# Reading a nanobody interface, edit by edit

The starting design is a 124-residue nanobody (VHH), modelled against a helix-turn-helix motif containing protein from Bifidobacterium. Every structure here is computed, and every verdict on binding comes from a prediction, not a measurement.

Target sequence: MGLRELRLKRGLTQQQLADRLGVTRQRIAAIETGQRPIGGVSLDNALAICDALRVSNPRKLLDDAPSPQGD

Starting design: QVQLQESGGGLVQAGDSLRLSCAASGRGFRIYNMGWFRQAPGKEREFVAGIRSSDGSTHYADFVKGRFTISRDNVKNTVYLQMNSLKPEDTAVYYCAAQYLFSSSWPERYFPYWGQGTQVTVSS

Predicted starting complex, target first:
């Protein structure tokens, strides 16, 4: 799963997640589109994202599994 | 996710000092920047001071003018506000708040976690 899917599972808009993390909506959007690769985020920031989304496994932030729609 | 509890408020005279404490419980204290806000009766809540987890750097509202010092103890999971040279204008409920360290600024909307507040009253 990637950031978008994890966010949607929590019922959050990009703006709501951005406010929770203390960043702009544009920064969330850039991560979700791949303009800012999630793998370039610091460990501390990745852990903060996981805490905000109640994700225990940070590997779920990586968009490494194909979706049924062909990715 | 973090839970916060303030202590150390009270009634003091103008010119006195007071130290507020905020105990954080829950895992991951280091993923949060910490801040103090205050709210006087009939006024909007306002930022007082903040301290970053990453490097311990601090930021203060202009009205502080060097009178208050924020600090954090990552061993005790506690943040402090040392308030010196107190004025009647400092009378307010003081709130401890936490934001994720991802943030680079201090607007109130970036703080998802709040303590219950502690009353500080400064008589003239």
């Amino acid at each position: 799963m990637g950031l978008r899917e994890l966010r949607l599972k929590r019922g959050l808009t990009q703006q709501q997640l951005a406010d929770r993390l203390g960043v702009t909506r544009q920064r969330i959007a850039a991560i979700e589109t791949g303009q800012r690769p999630i793998g370039g985020v610091s460990l501390d920031n990745a852990l903060a994202i996981c805490d905000a989304l109640r994700v225990s496994n940070p590997r779920k932030l990586l968009d490494d599994a194909p979706s049924p729609q062909g990715d | 996710q973090v839970q916060l509890q303030e202590s150390g408020g009270g009634l003091v005279q103008a010119g006195d000092s007071l130290r507020l404490s905020c105990a954080a419980s829950g895992r991951g204290f280091r993923i949060y920047n910490m801040g103090w806000f205050r709210q006087a009766p009939g006024k909007e809540r306002e930022f007082v001071a903040g301290i970053r987890s990453s490097d311990g750097s601090t930021h203060y509202a202009d009205f502080v003018k060097g009178r208050f010092t924020i600090s954090r103890d990552n061993v005790k999971n506690t943040v402090y506000l040392q308030m010196n040279s107190l004025k009647p204008e400092d009378t307010a409920v003081y709130y401890c708040a936490a934001q994720y360290l991802f943030s680079s600024s201090w607007p109130e909307r970036y703080f998802p976690y709040w303590g219950q507040g502690t009353q500080v009253t400064v008589s003239s």

Numbering is sequential along each chain and follows no antibody scheme.

The binder's CDR3 loop makes most of the contact. Its Y100 lies between the target's helical stretches around R20 and A48, while L101 and F102 sit by target N45. Binder S103, R109, Y110 and P112 line the target's D19 to G22, where a helix gives way to a loop. From CDR1, R30 pairs with target D44, and I31 and Y32 meet target D51.

## Trial 1

Q: Binder L101 rests against target D44 and N45. Is L101I likely to make the binder stickier toward the target?

A: Yes, likely stickier, and L101I is carried forward. Isoleucine keeps the D44 contact and leaves N45, which does not explain a gain. Branching closer to the backbone, it may help hold CDR3 in a suitable shape.

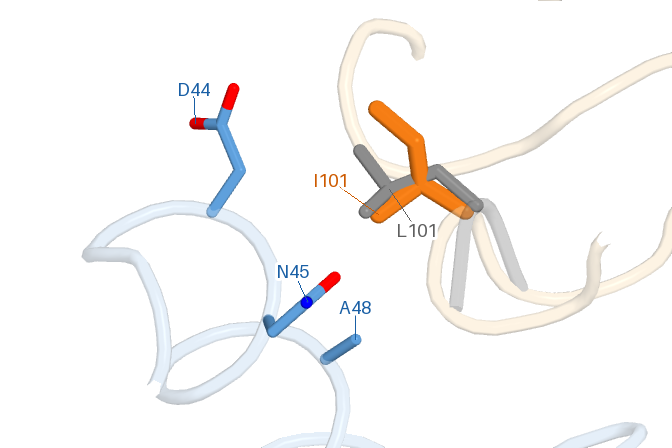
L101I beside target D44, N45 and A48, with the old side chain gray, the new one orange and the target's residues blue. Here and below, any dashes link polar atoms that lie close in one sampled model; the discussion ignores those that don't recur across predictions.

## Trial 2

Q: Binder P112 only grazes target R20. What is the expected affinity change for the P112R variant?

A: A predicted decrease, so proline stays. The new arginine lies against target R20, and the two positive charges probably repel. Binder Q1 and Y100 also lose their hydrogen bonds to the target's backbone.

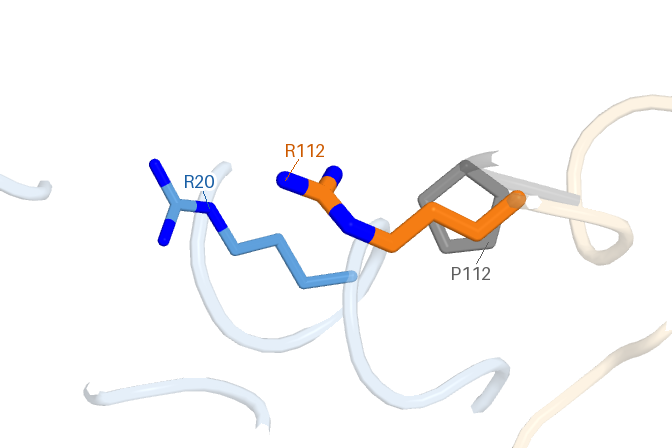
P112R beside target R20.

## Trial 3

Q: Binder I31 leans on target D51. Does the model say I31V raises, lowers or preserves binding?

A: It lowers predicted binding sharply, and the edit is dropped. Valine, one carbon shorter, touches target A48 instead of D51. Farther off, binder Y110 leaves target V23 and binder Y113 loses a hydrogen bond to target R20. Isoleucine's extra reach may help seat the whole binder.

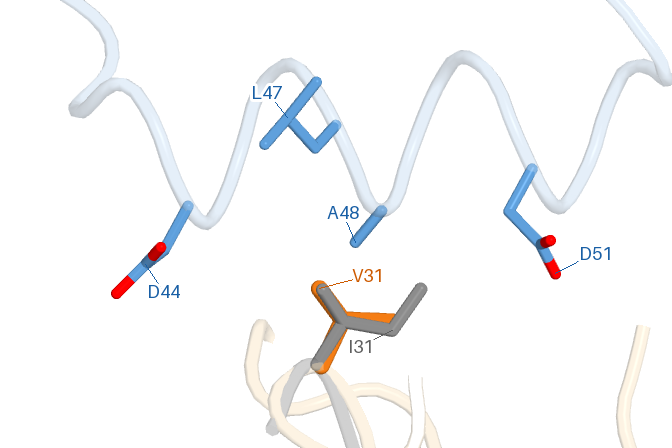
I31V with target D44, L47, A48 and D51.

## Trial 4

Q: Binder F102 covers target L21, V23, R27 and N45. Could you tell me whether F102E is likely to hurt the interaction?

A: Yes, it likely hurts a great deal, and F102 remains. Glutamate keeps V23 and N45 and forms a salt bridge with R27. But a charged group must shed water to enter this partly greasy patch, and that cost probably outweighs the bridge.

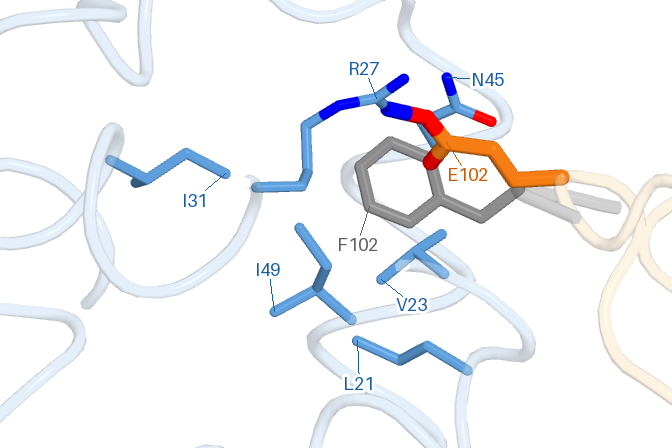
F102E with target L21, V23, R27, N45 and I49.

## Trial 5

Q: Binder Y100 touches target R20, L21, A48, D51 and A52, and hydrogen bonds to D51 and the backbone of A52. Is Y100G likely to make the binder stickier?

A: No, likely far less sticky, so tyrosine stays. The model can no longer place the binder with confidence. Glycine has neither a ring to span the two helices nor a hydroxyl for hydrogen bonding, which suggests that Y100 anchors the interface.

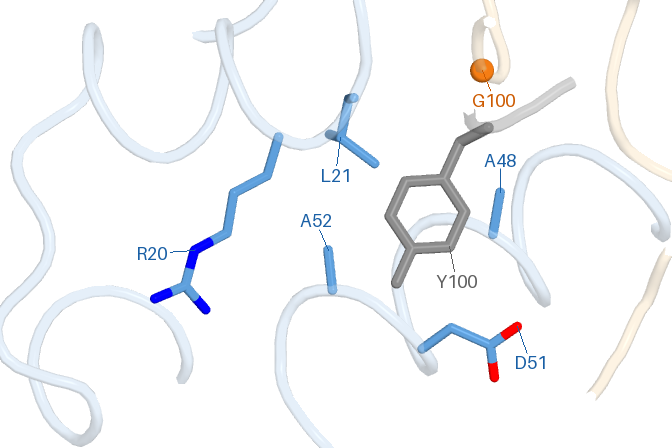
Y100G with target R20, L21, A48, D51 and A52.

## Trial 6

Q: Binder Y110 lies across target D19, G22 and V23. What affinity change should we expect from Y110N?

A: A large predicted decrease, and the edit is discarded. Asparagine reaches only G22, and binder Y113 loses its hydrogen bond to target R20. A short amide probably cannot cover the turn at the helix's end as tyrosine does.

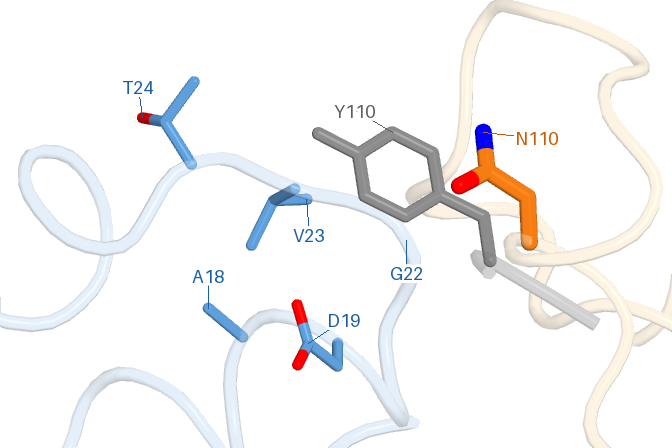
Y110N with target D19, G22 and V23.

## Trial 7

Q: Binder I31 touches target D51, and binder Y110 touches target D19, G22 and V23. Is I31V+Y110F predicted to raise, lower or preserve binding?

A: It should lower it greatly, and neither edit is kept. V31 moves to target L47 and A48, F110 holds only G22, and binder R109 loses its salt bridge with target D19. Since I31V alone already does badly, we cannot tell what removing the tyrosine hydroxyl costs.

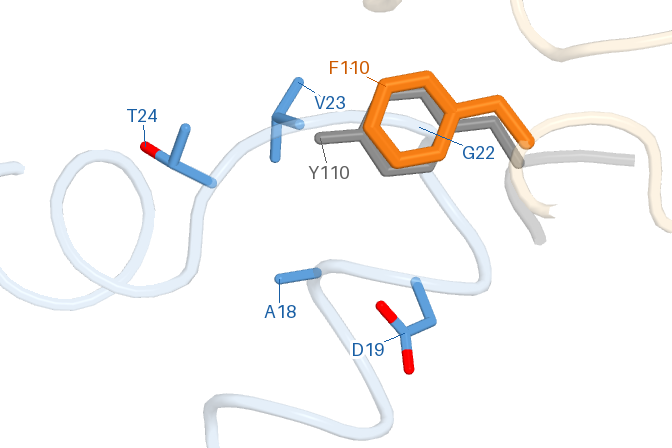
The Y110F edit with target D19, G22 and V23.

## Trial 8

Q: Binder I101 meets target D44, and binder F102 meets target L21, V23, R27 and N45. Would you say I101P+F102L is likely to hurt the interaction?

A: Yes, it likely does, and the pair is set aside. P101 touches target A48, while L102 keeps V23 and N45. In CDR1, R30 lets go of target D44, and I31 and Y32 let go of target D51. Proline's constrained backbone could be shifting the loops, but this trial cannot separate the edits.

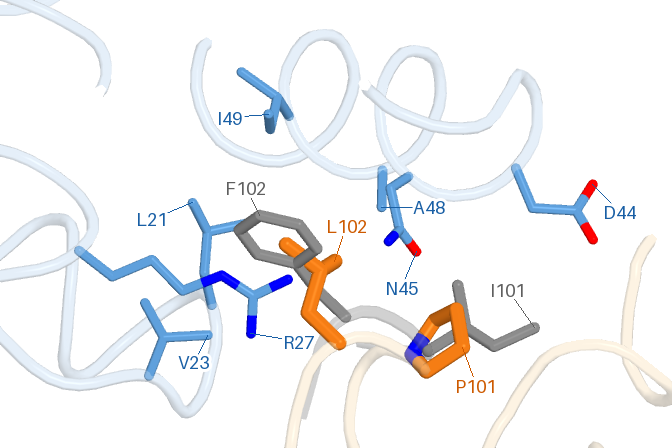
I101P+F102L with target V23, R27, D44, N45 and A48.

## Trial 9

Q: Binder Y113 hydrogen bonds to target R20. Is Y113D likely to give a stickier binder?

A: No, likely a less sticky one, so Y113 stays. Aspartate makes no lasting contact, and binder Q1 and Y100 lose their hydrogen bonds to the target's backbone. A negative charge might seem to suit R20, but this side chain is probably too short to reach it.

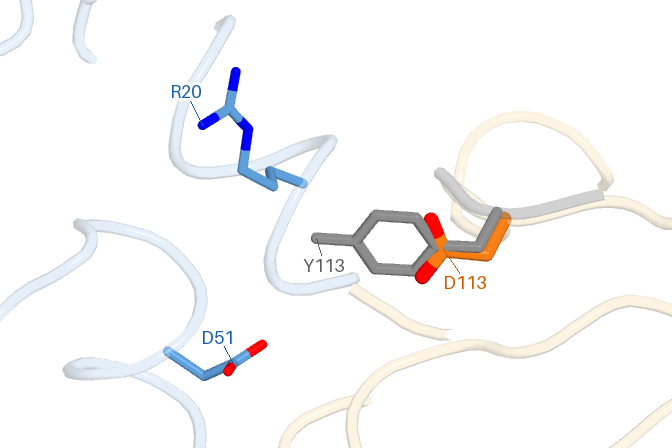
Y113D with target R20 and D51.

## Trial 10

Q: Binder R30 forms a salt bridge with target D44. What is the expected affinity change for R30Y?

A: A predicted decrease, and arginine is retained. Tyrosine merely brushes target D44 and L47. Being neutral, it leaves D44 without its salt bridge, which is the likely cost.

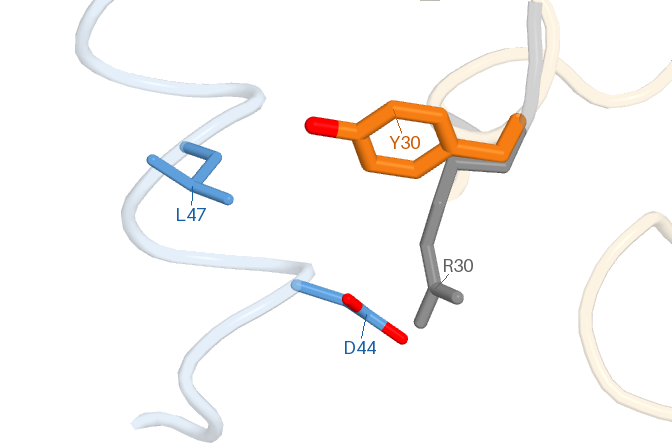
R30Y with target D44 and L47.

## Trial 11

Q: Take binder R30 again, paired with target D44. Is R30K predicted to raise, lower or preserve binding?

A: It is predicted to lower it, so R30 stays. Lysine keeps the positive charge but finds no stable contact with the target. Charge alone seems insufficient, and arginine's longer reach and forked tip may be what secures D44.

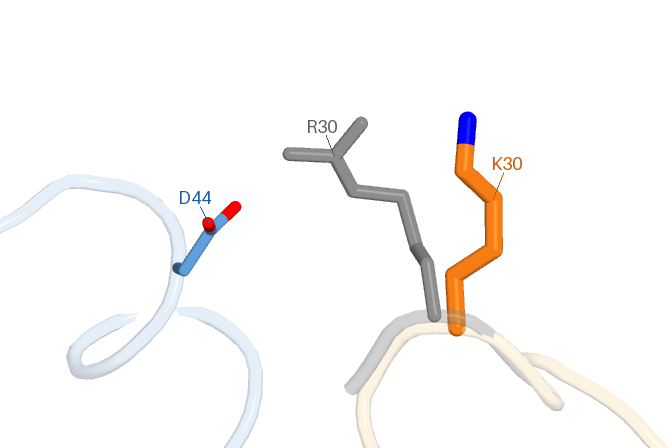
R30K beside target D44.

## Trial 12

Q: Binder S54, in CDR2, has no lasting contact with the target. May I ask whether S54R is likely to hurt the interaction?

A: No, it should actually help, and S54R joins L101I in the best design so far. The arginine forms a salt bridge with target D44 and a hydrogen bond to target N45, and binder F102 gains target I49. In exchange, binder R30 gives up D44 and binder Y113 gives up target R20. The gain plausibly comes from a long side chain bringing CDR2 within reach of the target.

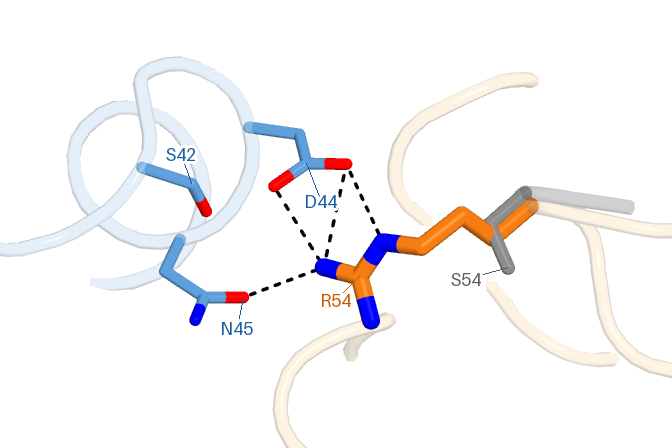
S54R with target S42, D44 and N45.

## Trial 13

Q: With S54R in place, binder I31 still leans on target D51. Is I31V likely to make this design stickier?

A: No, likely much less sticky, and isoleucine stays. Valine leaves D51 and only skims target D44 and L47. The same loss in a new background supports the idea that isoleucine's length matters.

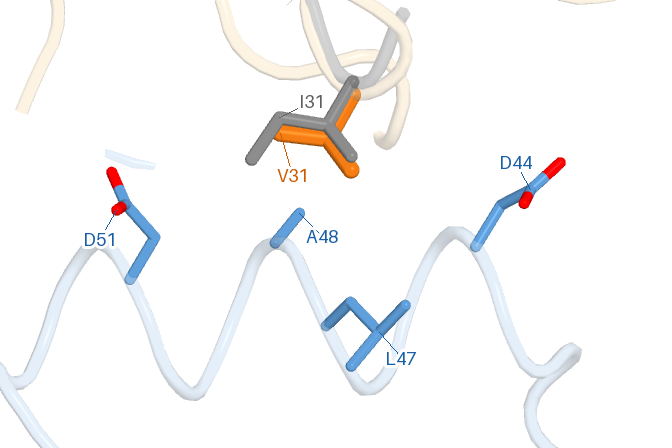
I31V with target D44, L47, A48 and D51.

## Trial 14

Q: Binder Y100 spans target R20, L21, A48, D51 and A52. Binder Y110 covers target D19, G22 and V23, and now hydrogen bonds to the backbone of V23. What affinity change is expected for Y100N+Y110F?

A: A large predicted decrease, and both tyrosines remain. The model finds no reliable placement for the binder. This echoes Y100G and makes the loss of Y100 the natural suspect, though Y110F may contribute.

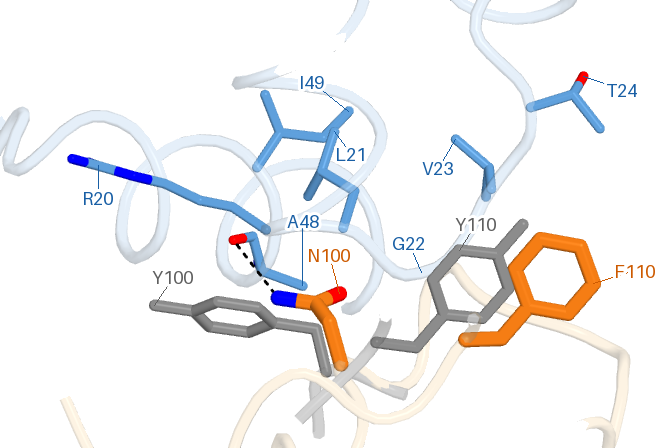
Y100N+Y110F with target R20, L21, G22, V23 and A48.

## Trial 15

Q: Binder S103 sits against target G22 and hydrogen bonds to its backbone. Should we expect S103H to raise, lower or preserve binding?

A: It lowers predicted binding steeply and is not kept. Histidine touches target L21 and G22 and hydrogen bonds to the backbone of R20. However, binder F102 leaves target R27, and binder R109 loses its salt bridge with target D19. Target D44 also switches from binder R54 back to R30. The ring is probably too bulky here and displaces its neighbours.

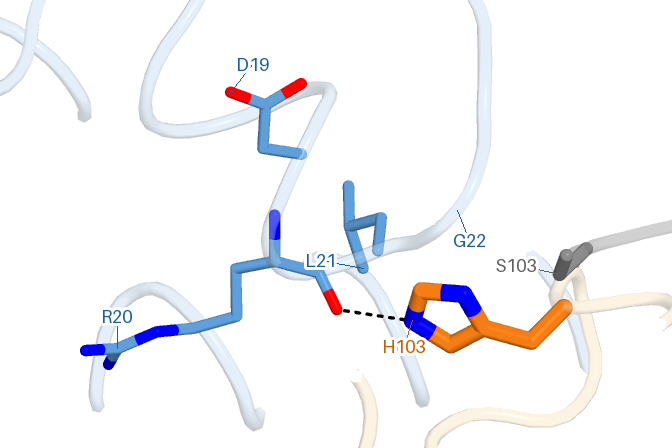
S103H with target D19, R20, L21 and G22.

## Trial 16

Q: In the best design so far, binder Y113 only brushes target D51. Could you tell me whether Y113N is likely to hurt the interaction?

A: Yes, it likely does, so tyrosine stays. Asparagine makes no lasting contact, but so small a loss hardly explains the result. Since aspartate also does worse here, the large ring may help support CDR3.

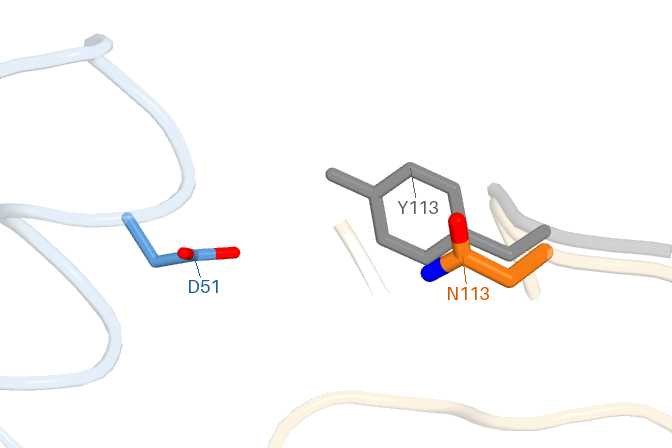
Y113N beside target D51.

## Trial 17

Q: Binder F102 covers target L21, V23, R27, N45 and I49, and binder S103 hydrogen bonds to the backbone of target G22. Is F102L+S103A likely to make the binder stickier?

A: Yes, likely stickier, and both edits are kept. L102 holds V23, N45 and I49, and A103 rests on G22 without the hydrogen bond. Binder I31 gains target A48, binder Y113 regains target R20, and binder R30 takes target D44 back from binder R54. Smaller nonpolar side chains may let the loop settle more comfortably, but neither edit is tried alone, so neither can claim the credit.

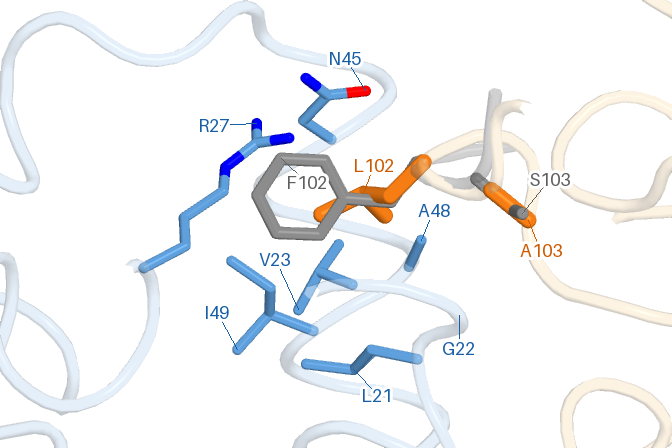
F102L+S103A with target L21, G22, V23, N45 and I49.

## The final design

The best design overall carries S54R+L101I+F102L+S103A. It is predicted to bind far better than the starting design, and its modelled interface is confident.

Final design: QVQLQESGGGLVQAGDSLRLSCAASGRGFRIYNMGWFRQAPGKEREFVAGIRSRDGSTHYADFVKGRFTISRDNVKNTVYLQMNSLKPEDTAVYYCAAQYILASSWPERYFPYWGQGTQVTVSS

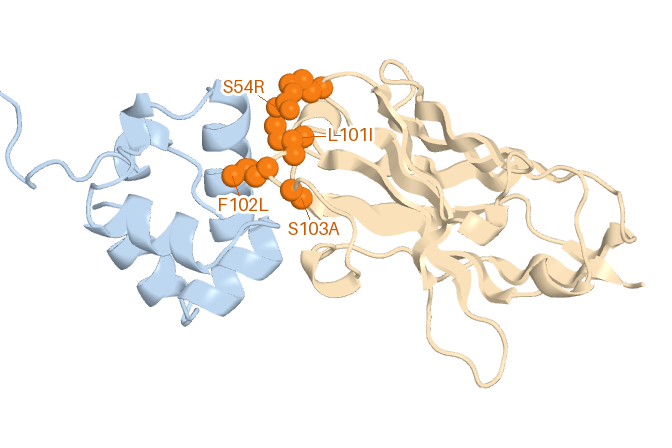
The whole final complex, with the target pale blue, the binder pale orange and the side chains that differ from the start as orange spheres.

## What this target wants from a binder

The predictions favor an interface built around binder Y100, with its ring between the target's helices and hydrogen bonds to target D51 and A52. Binder I31 and Y32 flank it at D51. Beside it, they favor isoleucine at binder position 101, a hydrophobic side chain at 102 facing target V23 and I49, and a small one at 103 against target G22. Tyrosines are preferred at 110, over the target's turn, and at 113, near target R20.

The target's acidic residues suit arginine, with binder R109 at D19 and binder R30 at D44. Arginine at binder position 54 also improves predicted binding, although it and R30 trade the D44 salt bridge, and R30 holds it in the final model.

The predictions argue against shrinking binder I31, Y100, Y110 or Y113, and against lysine or tyrosine in place of R30. They also disfavor a negative charge at binder position 102, a bulky ring at 103 and a positive charge at 112, next to target R20.